Binding a nanobody to a DUF6968 protein

The surface this nanobody covers on the DUF6968 domain-containing protein of Nocardia cyriacigeorgica comprises a strand, one face of a helix, and nearby loops, including the N-terminus. All structures and binding effects here are computed from modelled interfaces, not measured.

Target sequence: MRMREFLGSPIAVRELTKDGHPVTVEIAQPDELDGGGGYGCSIRITGLPGPARVTTIGGLDSVHALTLALVWADQVLTQEGCLWEGNPHLGFAPGSNQ

Starting nanobody, numbered sequentially rather than by an antibody scheme: QVQLVESGGGLVQPGGSLRLSCAASGFTFSRYYMNWVRQPPGKGLEWVSDISGSGKRKTYADSVEGRFTIIRDNDKKMVYLQMTSLKTEDTAVYYCARGAPDFGDYYIINEYEYEGQGTQVTVSS

Co-folded model of the target and the binder:
């Protein structure tokens, strides 16, 4: 299996910037993983160098997968130097204000 | 630039063992999932195993679980695949592949891109 497609409906979208260029973050509806091993929540990031990437974060149930995906996205996009409406605090997860 | 160089392939008999190596450079190695994928003769790519950035999380395809072990050495920027109880069905070119960024040992499902030329494993009587 190569990369997982962005499956399911987007439930949220956030627009960020990096060095003045748009970065779009789409969050998919959490969905049950093949084989019944929990849930996955996919994040698609467009606007960073290279092709758009889809990353699926696994969790024990749909809430857990969603929560982990948001924390993951916050960490990745903060490391990339992204801003939300000019603010380096991206606000994906409760601890992101730190 | 990202570079992944696989080595350690060869010809082995069924039931034998082999250890593949992958040397990585051009990125912050410890911050990424790493994968092994393989391409059997005349077929598409098949995911084999992955390992989280710290090495704490490992997953395997059903066909290799119990026989293969993925290992990483973040100091040496190396990932390995220890293969035992090899079968003719394991014959393939094996590639290591960089996965998603991983800052906290997230469970990341089968995301990867490969860059290397691969290393040939042939299991034959």
């Amino acid at each position: 299996m190569r990369m997982r497609e962005f499956l399911g409906s987007p439930i949220a979208v956030r627009e960020l910037t990096k060095d003045g260029h748009p970065v779009t973050v789409e969050i998919a509806q959490p969905d049950e993983l093949d084989g019944g091993g929990g849930y996955g929540c996919s994040i698609r990031i467009t606007g960073l160098p290279g092709p758009a990437r889809v990353t699926t974060i696994g969790g024990l149930d749909s809430v857990h997968a969603l929560t982990l995906a948001l924390v993951w996205a916050d960490q990745v996009l903060t490391q990339e130097g992204c801003l939300w409406e000019g603010n380096p605090h991206l606000g994906f997860a409760p601890g992101s204000n730190q | 630039q990202v570079q992944l160089v696989e080595s350690g392939g060869g010809l082995v008999q069924p039931g034998g063992s082999l250890r593949l190596s992958c040397a990585a450079s051009g990125f912050t190695f410890s911050r990424y999932y790493m994968n092994w994928v393989r391409q059997p003769p005349g077929k598409g790519l098949e995911w084999v195993s992955d390992i989280s950035g710290s090495g704490k999380r490992k997953t395997y395809a059903d066909s290799v679980e119990g026989r293969f072990t993925i290992i990483r050495d973040n100091d040496k920027k190396m990932v390995y695949l220890q293969m035992t109880s090899l079968k003719t069905e394991d014959t393939a070119v094996y590639y290591c592949a960089r996965g998603a960024p991983d800052f906290g040992d997230y469970y990341i499902i089968n995301e990867y891109e490969y860059e290397g030329q691969g290393t040939q494993v042939t299991v034959s009587s």

The binder uses its long third complementarity-determining loop, CDR3. Binder residues 107 and 109 form backbone hydrogen bonds with the target strand, Arg53 to Gly58, while binder residues 101, 103 and 106 meet the target helix between Leu68 and Gln79. Each variant is built on the best design so far and compared with it.

We begin with Tyr106→Arg. The tyrosine lies against target Ile57, Leu68 and Trp72 and hydrogen-bonds to Gln75. In the prediction, this variant looks like a far worse binder. It has no reliable pose, probably because a charged group is costly to bury among hydrophobic side chains.

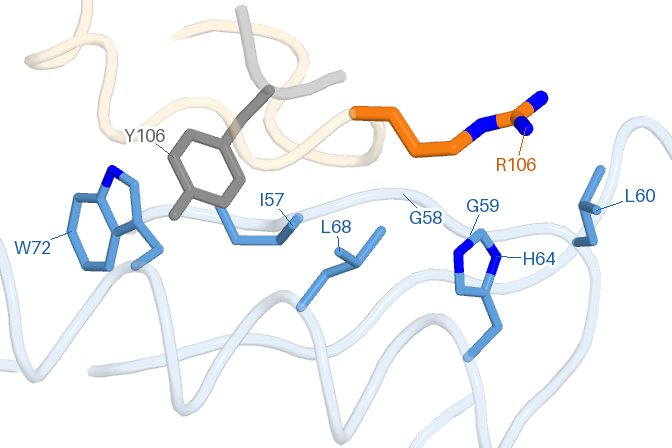
Tyr106→Arg is laid onto the earlier pose near target Ile57, Leu68 and Trp72, with the old side chain gray, the new one orange and target residues blue. Here and below, any dashes link polar atoms that lie close in one sampled model; only those that persist from model to model count as bonds in the text.

Tyr112→Phe alters a residue that touches target Met1 and Arg2 and hydrogen-bonds to the Arg2 backbone. Predicted binding is on par with the start, which is retained. Phenylalanine keeps only the Met1 contact, so the Arg2 interactions seem dispensable in this setting.

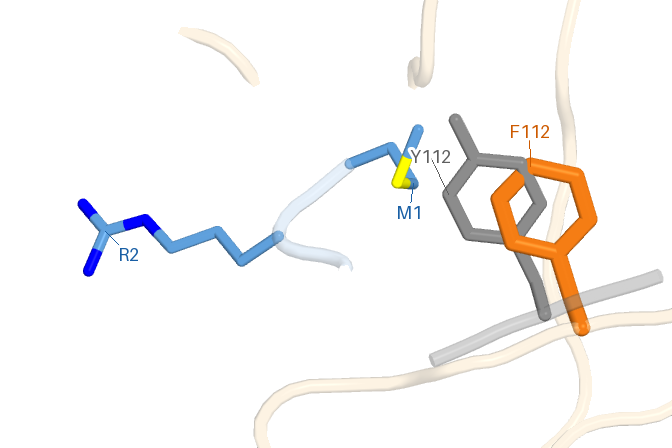
Tyr112→Phe is shown beside target Met1 and Arg2.

Tyr106→Phe removes the hydroxyl from the ring that hydrogen-bonds to target Gln75. It yields a binder expected to grip more firmly, and this becomes the best design so far. Phe106 nestles against Leu68, Val71, Trp72 and Gln75 of the helix. This largely nonpolar patch apparently suits a plain ring, which has no hydroxyl to strip of water.

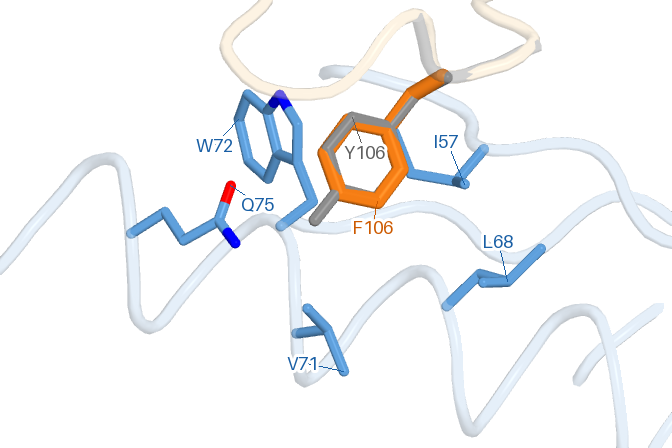
Tyr106→Phe appears among target Leu68, Val71, Trp72 and Gln75.

Glu113→Asp shortens an acid that now touches target Met1 and forms a salt bridge with Arg53. Computed binding is essentially unaffected, so glutamate stays. Aspartate preserves both interactions and also rests against Arg53, suggesting that either length can deliver the charge.

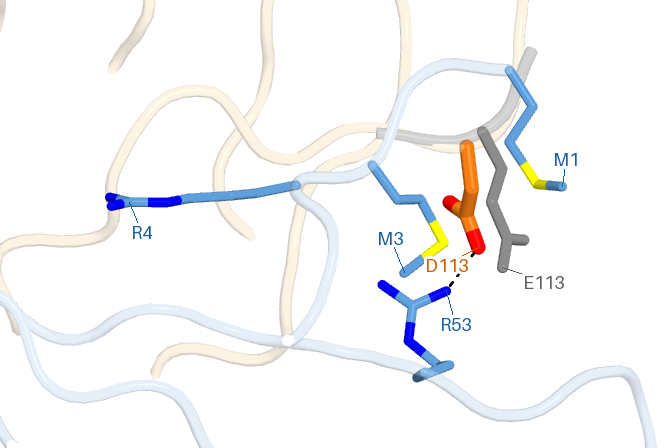
Glu113→Asp is drawn with target Met1 and Arg53.

Next comes Phe106→Ala, which deletes the ring contacting target Leu68, Val71, Trp72 and Gln75. The result is predicted to be a much looser binder. No dependable complex emerges, and a methyl group is presumably too small to cover the patch.

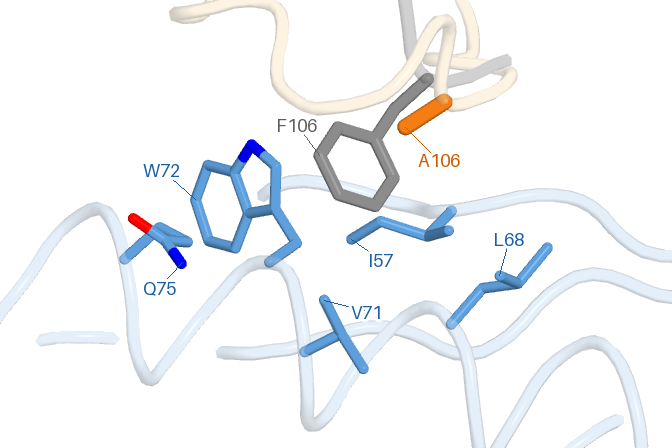
Phe106→Ala is shown with target Leu68, Val71 and Trp72.

Ala100→Tyr/Glu111→Trp/Glu113→Thr changes three residues around target Arg53. Ala100 grazes Arg53 and Thr55, both glutamates form salt bridges with Arg53, and Glu111 also hydrogen-bonds to Thr55. As modelled, this variant looks far worse, and its position on the target is uncertain. Lost charge pairing and added bulk are both plausible causes, but no single substitution can be blamed.

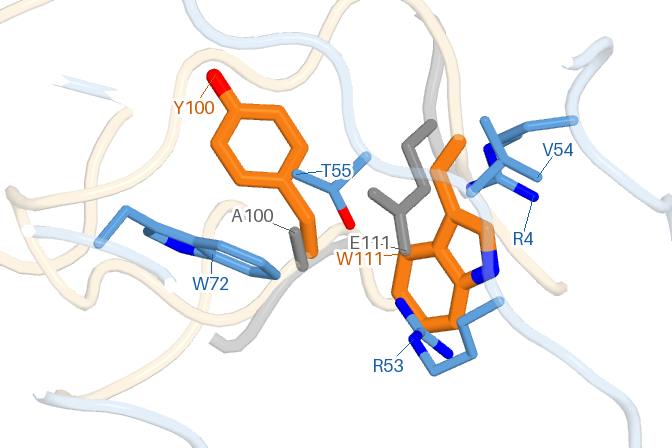
Glu111→Trp and Ala100→Tyr are laid onto the earlier pose near target Arg53 and Thr55.

Ile108→Thr replaces a side chain resting on Thr55 and Ile57 of the target strand. It is predicted to make the binder greatly inferior, with no trustworthy pose. Threonine keeps the branched shape but is smaller and polar, so it probably covers the strand less well.

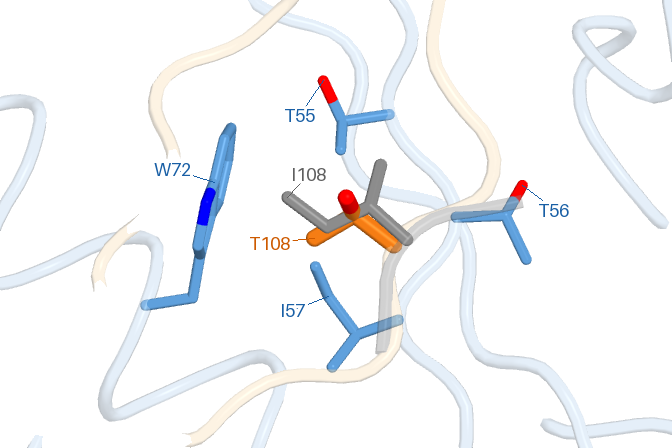
Ile108→Thr appears beside target Thr55 and Ile57.

Ala100→Met lengthens a residue that only brushes target Arg53 and Thr55. The expected grip is much less firm. The binder cannot be placed reliably, perhaps because there is little room here: a light contact need not mean an empty pocket.

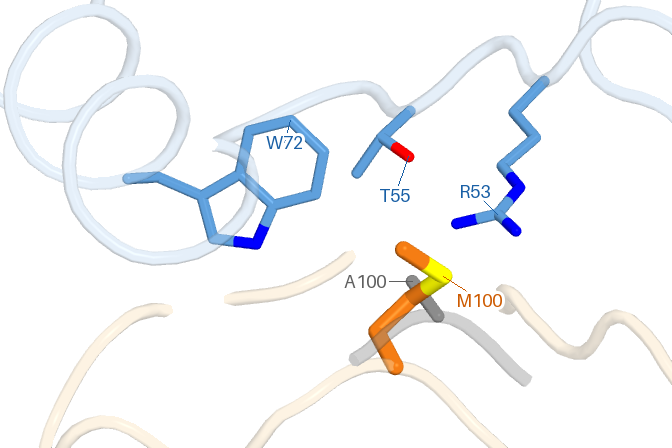
Ala100→Met is drawn with target Arg53, Thr55 and Trp72.

Here we examine Tyr112→Gln, at a ring that leans on target Arg2 in the best design so far. Predicted binding is sharply diminished. There is no convincing complex to inspect, but a flexible amide may be a poor substitute for tyrosine's broad face.

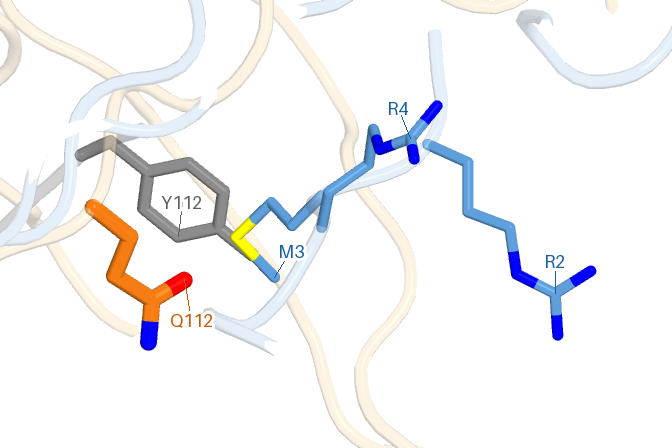
Tyr112→Gln is shown near target Arg2, Met3 and Arg4.

Now consider Pro101→Met/Ile108→Phe/Tyr114→Phe. Pro101 touches target Val76 and makes a backbone hydrogen bond to Trp72, Ile108 sits on the target strand, and Tyr114 scarcely reaches target Met1. The computed result is a far looser binder without a settled pose. A more flexible loop or crowding at the strand could be responsible, though the effects cannot be separated.

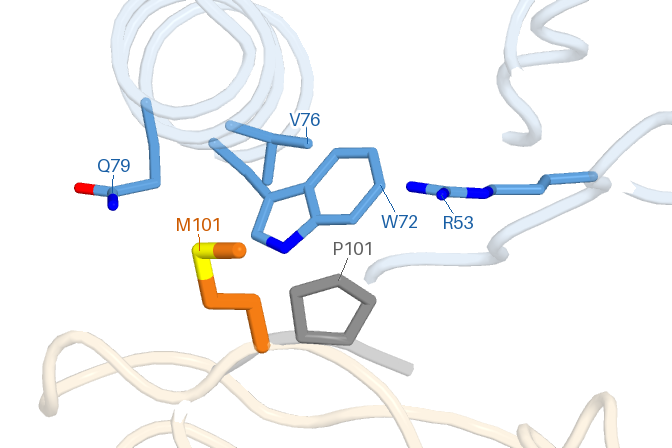
Pro101→Met appears with target Trp72, Val76 and Gln79.

Phe103→Met exchanges a ring lying along target Gln75, Val76 and Gln79 for a flexible chain. This variant looks like a much worse binder in the prediction. Its contacts cannot be assigned, but hydrophobic character alone seems insufficient here.

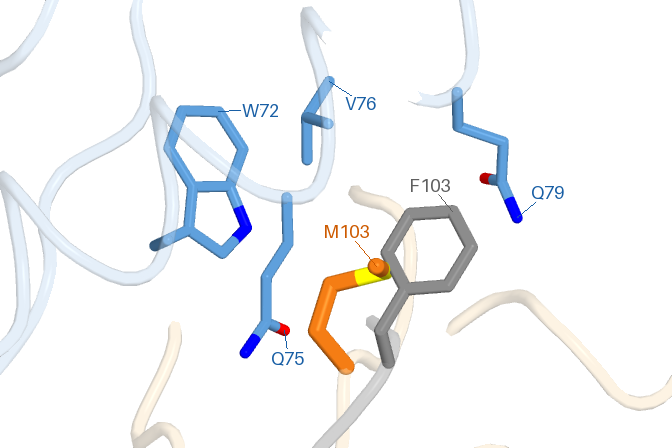
Phe103→Met is drawn beside target Gln75, Val76 and Gln79.

Tyr112→Phe is tried again, now alongside Phe106, with the tyrosine resting on target Arg2. This time it is predicted to make the binder far inferior, and no reliable pose results. The contacts do not explain the difference. A substitution tolerated in one design evidently needs checking again in another.

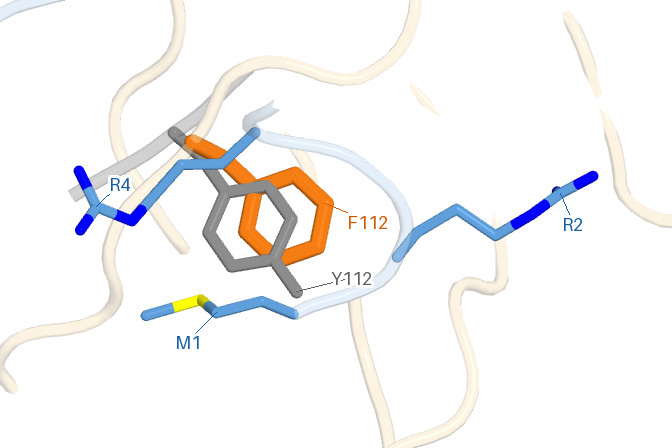
Tyr112→Phe is shown with target Met1, Arg2 and Arg4.

Pro101→Trp puts a large aromatic group where proline meets target Trp72 and Val76. The binder is expected to hold on far less firmly. Its placement is unresolved, and tryptophan may both crowd the helix and release a backbone turn that proline restrains.

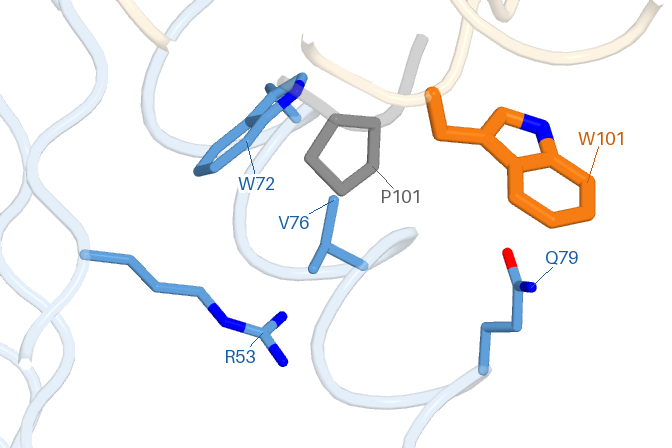
Pro101→Trp appears near target Trp72 and Val76.

Ile108→Gln brings an amide to the contact with target Thr55 and Ile57. Modelled binding is greatly diminished, leaving no credible complex. Together with the threonine variant, this suggests that the strand prefers a nonpolar partner here.

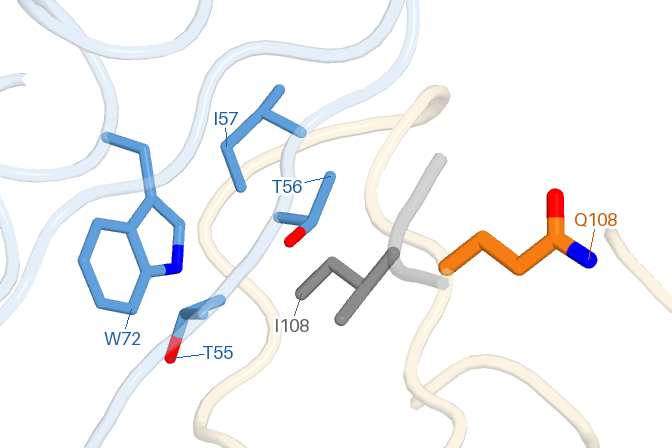
Ile108→Gln is laid onto the earlier pose beside target Thr55 and Ile57.

With Ile109→Gly, we remove a side chain that touches target Leu33 and Thr56, at a residue whose backbone pairs with Thr56. The prediction is a much looser binder with no well-defined pose. Glycine can still make backbone hydrogen bonds, so lost packing and added flexibility are the likelier causes.

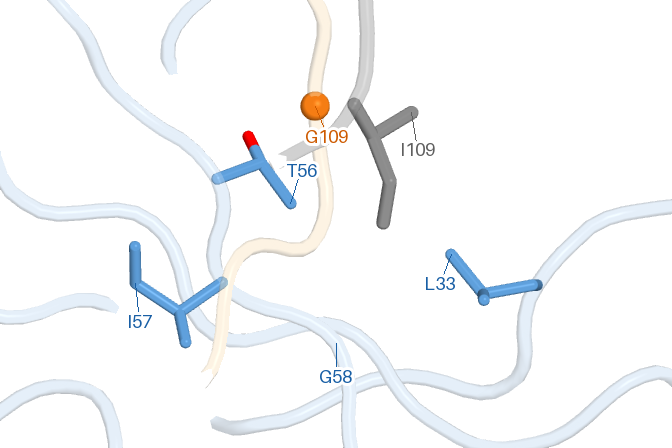
Ile109→Gly is laid onto the earlier pose near target Leu33 and Thr56.

Tyr112→Asp swaps the ring against target Arg2 for a short acid. The variant looks far worse in predicted binding and cannot be positioned with confidence. An opposite charge near arginine apparently does not replace what tyrosine supplies.

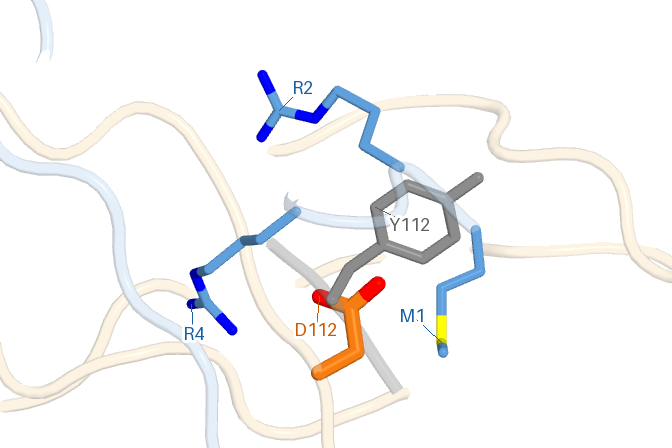
Tyr112→Asp is drawn with target Met1, Arg2 and Arg4.

Phe103→Pro replaces the aromatic contact with target Gln75, Val76 and Gln79 by a small cyclic residue. It is predicted to make the binder superior, and it is carried forward with Phe106. Pro103 touches Trp72, Gln75 and Val76 on the helix, giving up Gln79. Proline may hold the loop in a suitable shape while packing compactly, which flexible methionine would not do.

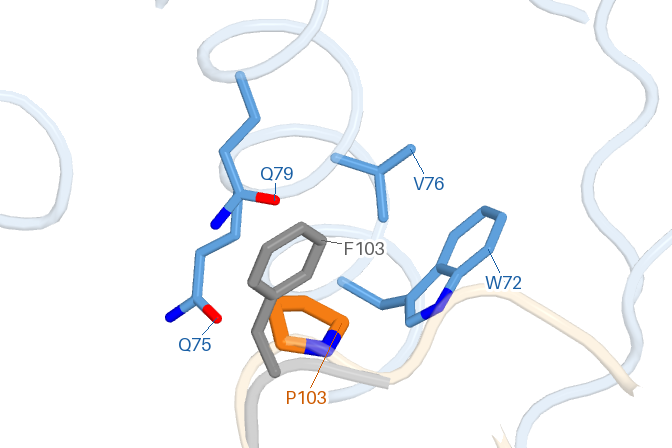
Phe103→Pro is shown among target Trp72, Gln75, Val76 and Gln79.

Gly53→Ala/Tyr107→Leu/Glu113→Asp combines three changes. The binder's Gly53 has no persistent target contact, Tyr107 touches target Leu33 and Gly58, and Glu113 pairs with target Arg53. The expected grip is firmer, and all three are kept. Ala53 likewise makes no lasting contact. Leu107 loses Leu33 but retains the packing and backbone hydrogen bond with Gly58, while Asp113 keeps the salt bridge and touches target Met1. Binder Phe106 also gains contact with target Ile57. The loop may be seated better, but no one substitution earns the credit, and Glu113→Asp alone was neutral earlier.

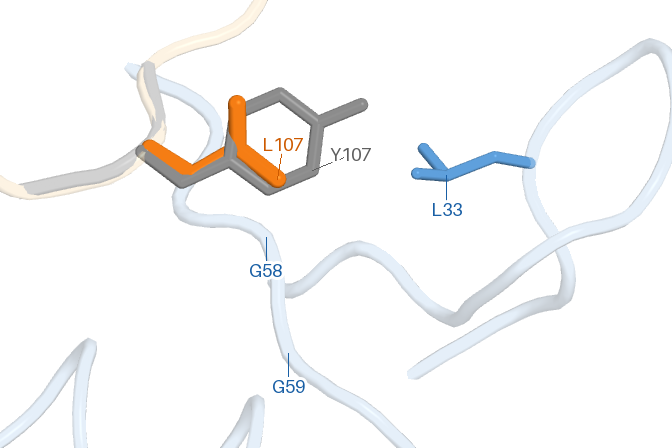
Tyr107→Leu appears beside target Leu33, Gly58 and Gly59.

The best design overall carries Gly53→Ala/Phe103→Pro/Tyr106→Phe/Tyr107→Leu/Glu113→Asp. It is predicted to bind far better than the start, with a confidently modelled interface.

Its sequence is: QVQLVESGGGLVQPGGSLRLSCAASGFTFSRYYMNWVRQPPGKGLEWVSDISASGKRKTYADSVEGRFTIIRDNDKKMVYLQMTSLKTEDTAVYYCARGAPDPGDFLIINEYDYEGQGTQVTVSS

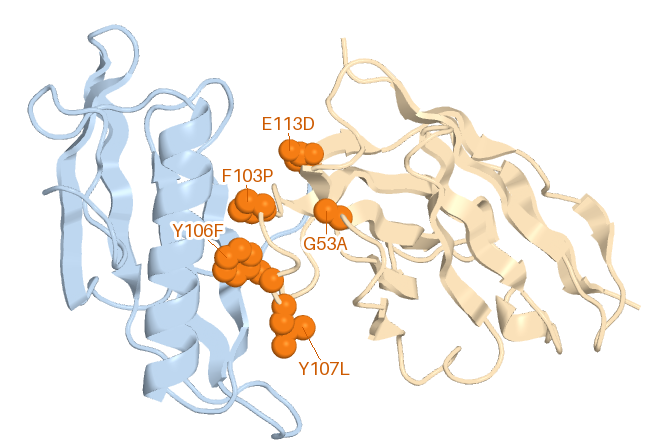
The whole final complex shows the target in pale blue and the binder in pale orange, with side chains that differ from the start as orange spheres.

Against the target helix, the predictions favor a nonpolar aromatic ring at binder position 106 and prolines at 101 and 103. Along the target strand, they favor backbone pairing through binder positions 107 and 109, with leucine acceptable at 107 and isoleucines providing the packing at 108 and 109. The favored designs also keep acids at 111 and 113 for target Arg53, with either length serving at 113, and tyrosine at 112 as the safest partner for the target's N-terminus.

The same predictions argue against a positive charge or a tiny side chain at 106, polar residues at 108, glycine at 109, methionine at 103, and extra bulk at 100 or 101. On this evidence, the target is best met by a restrained loop that pairs with its strand, covers its hydrophobic patch and answers Arg53 with negative charge.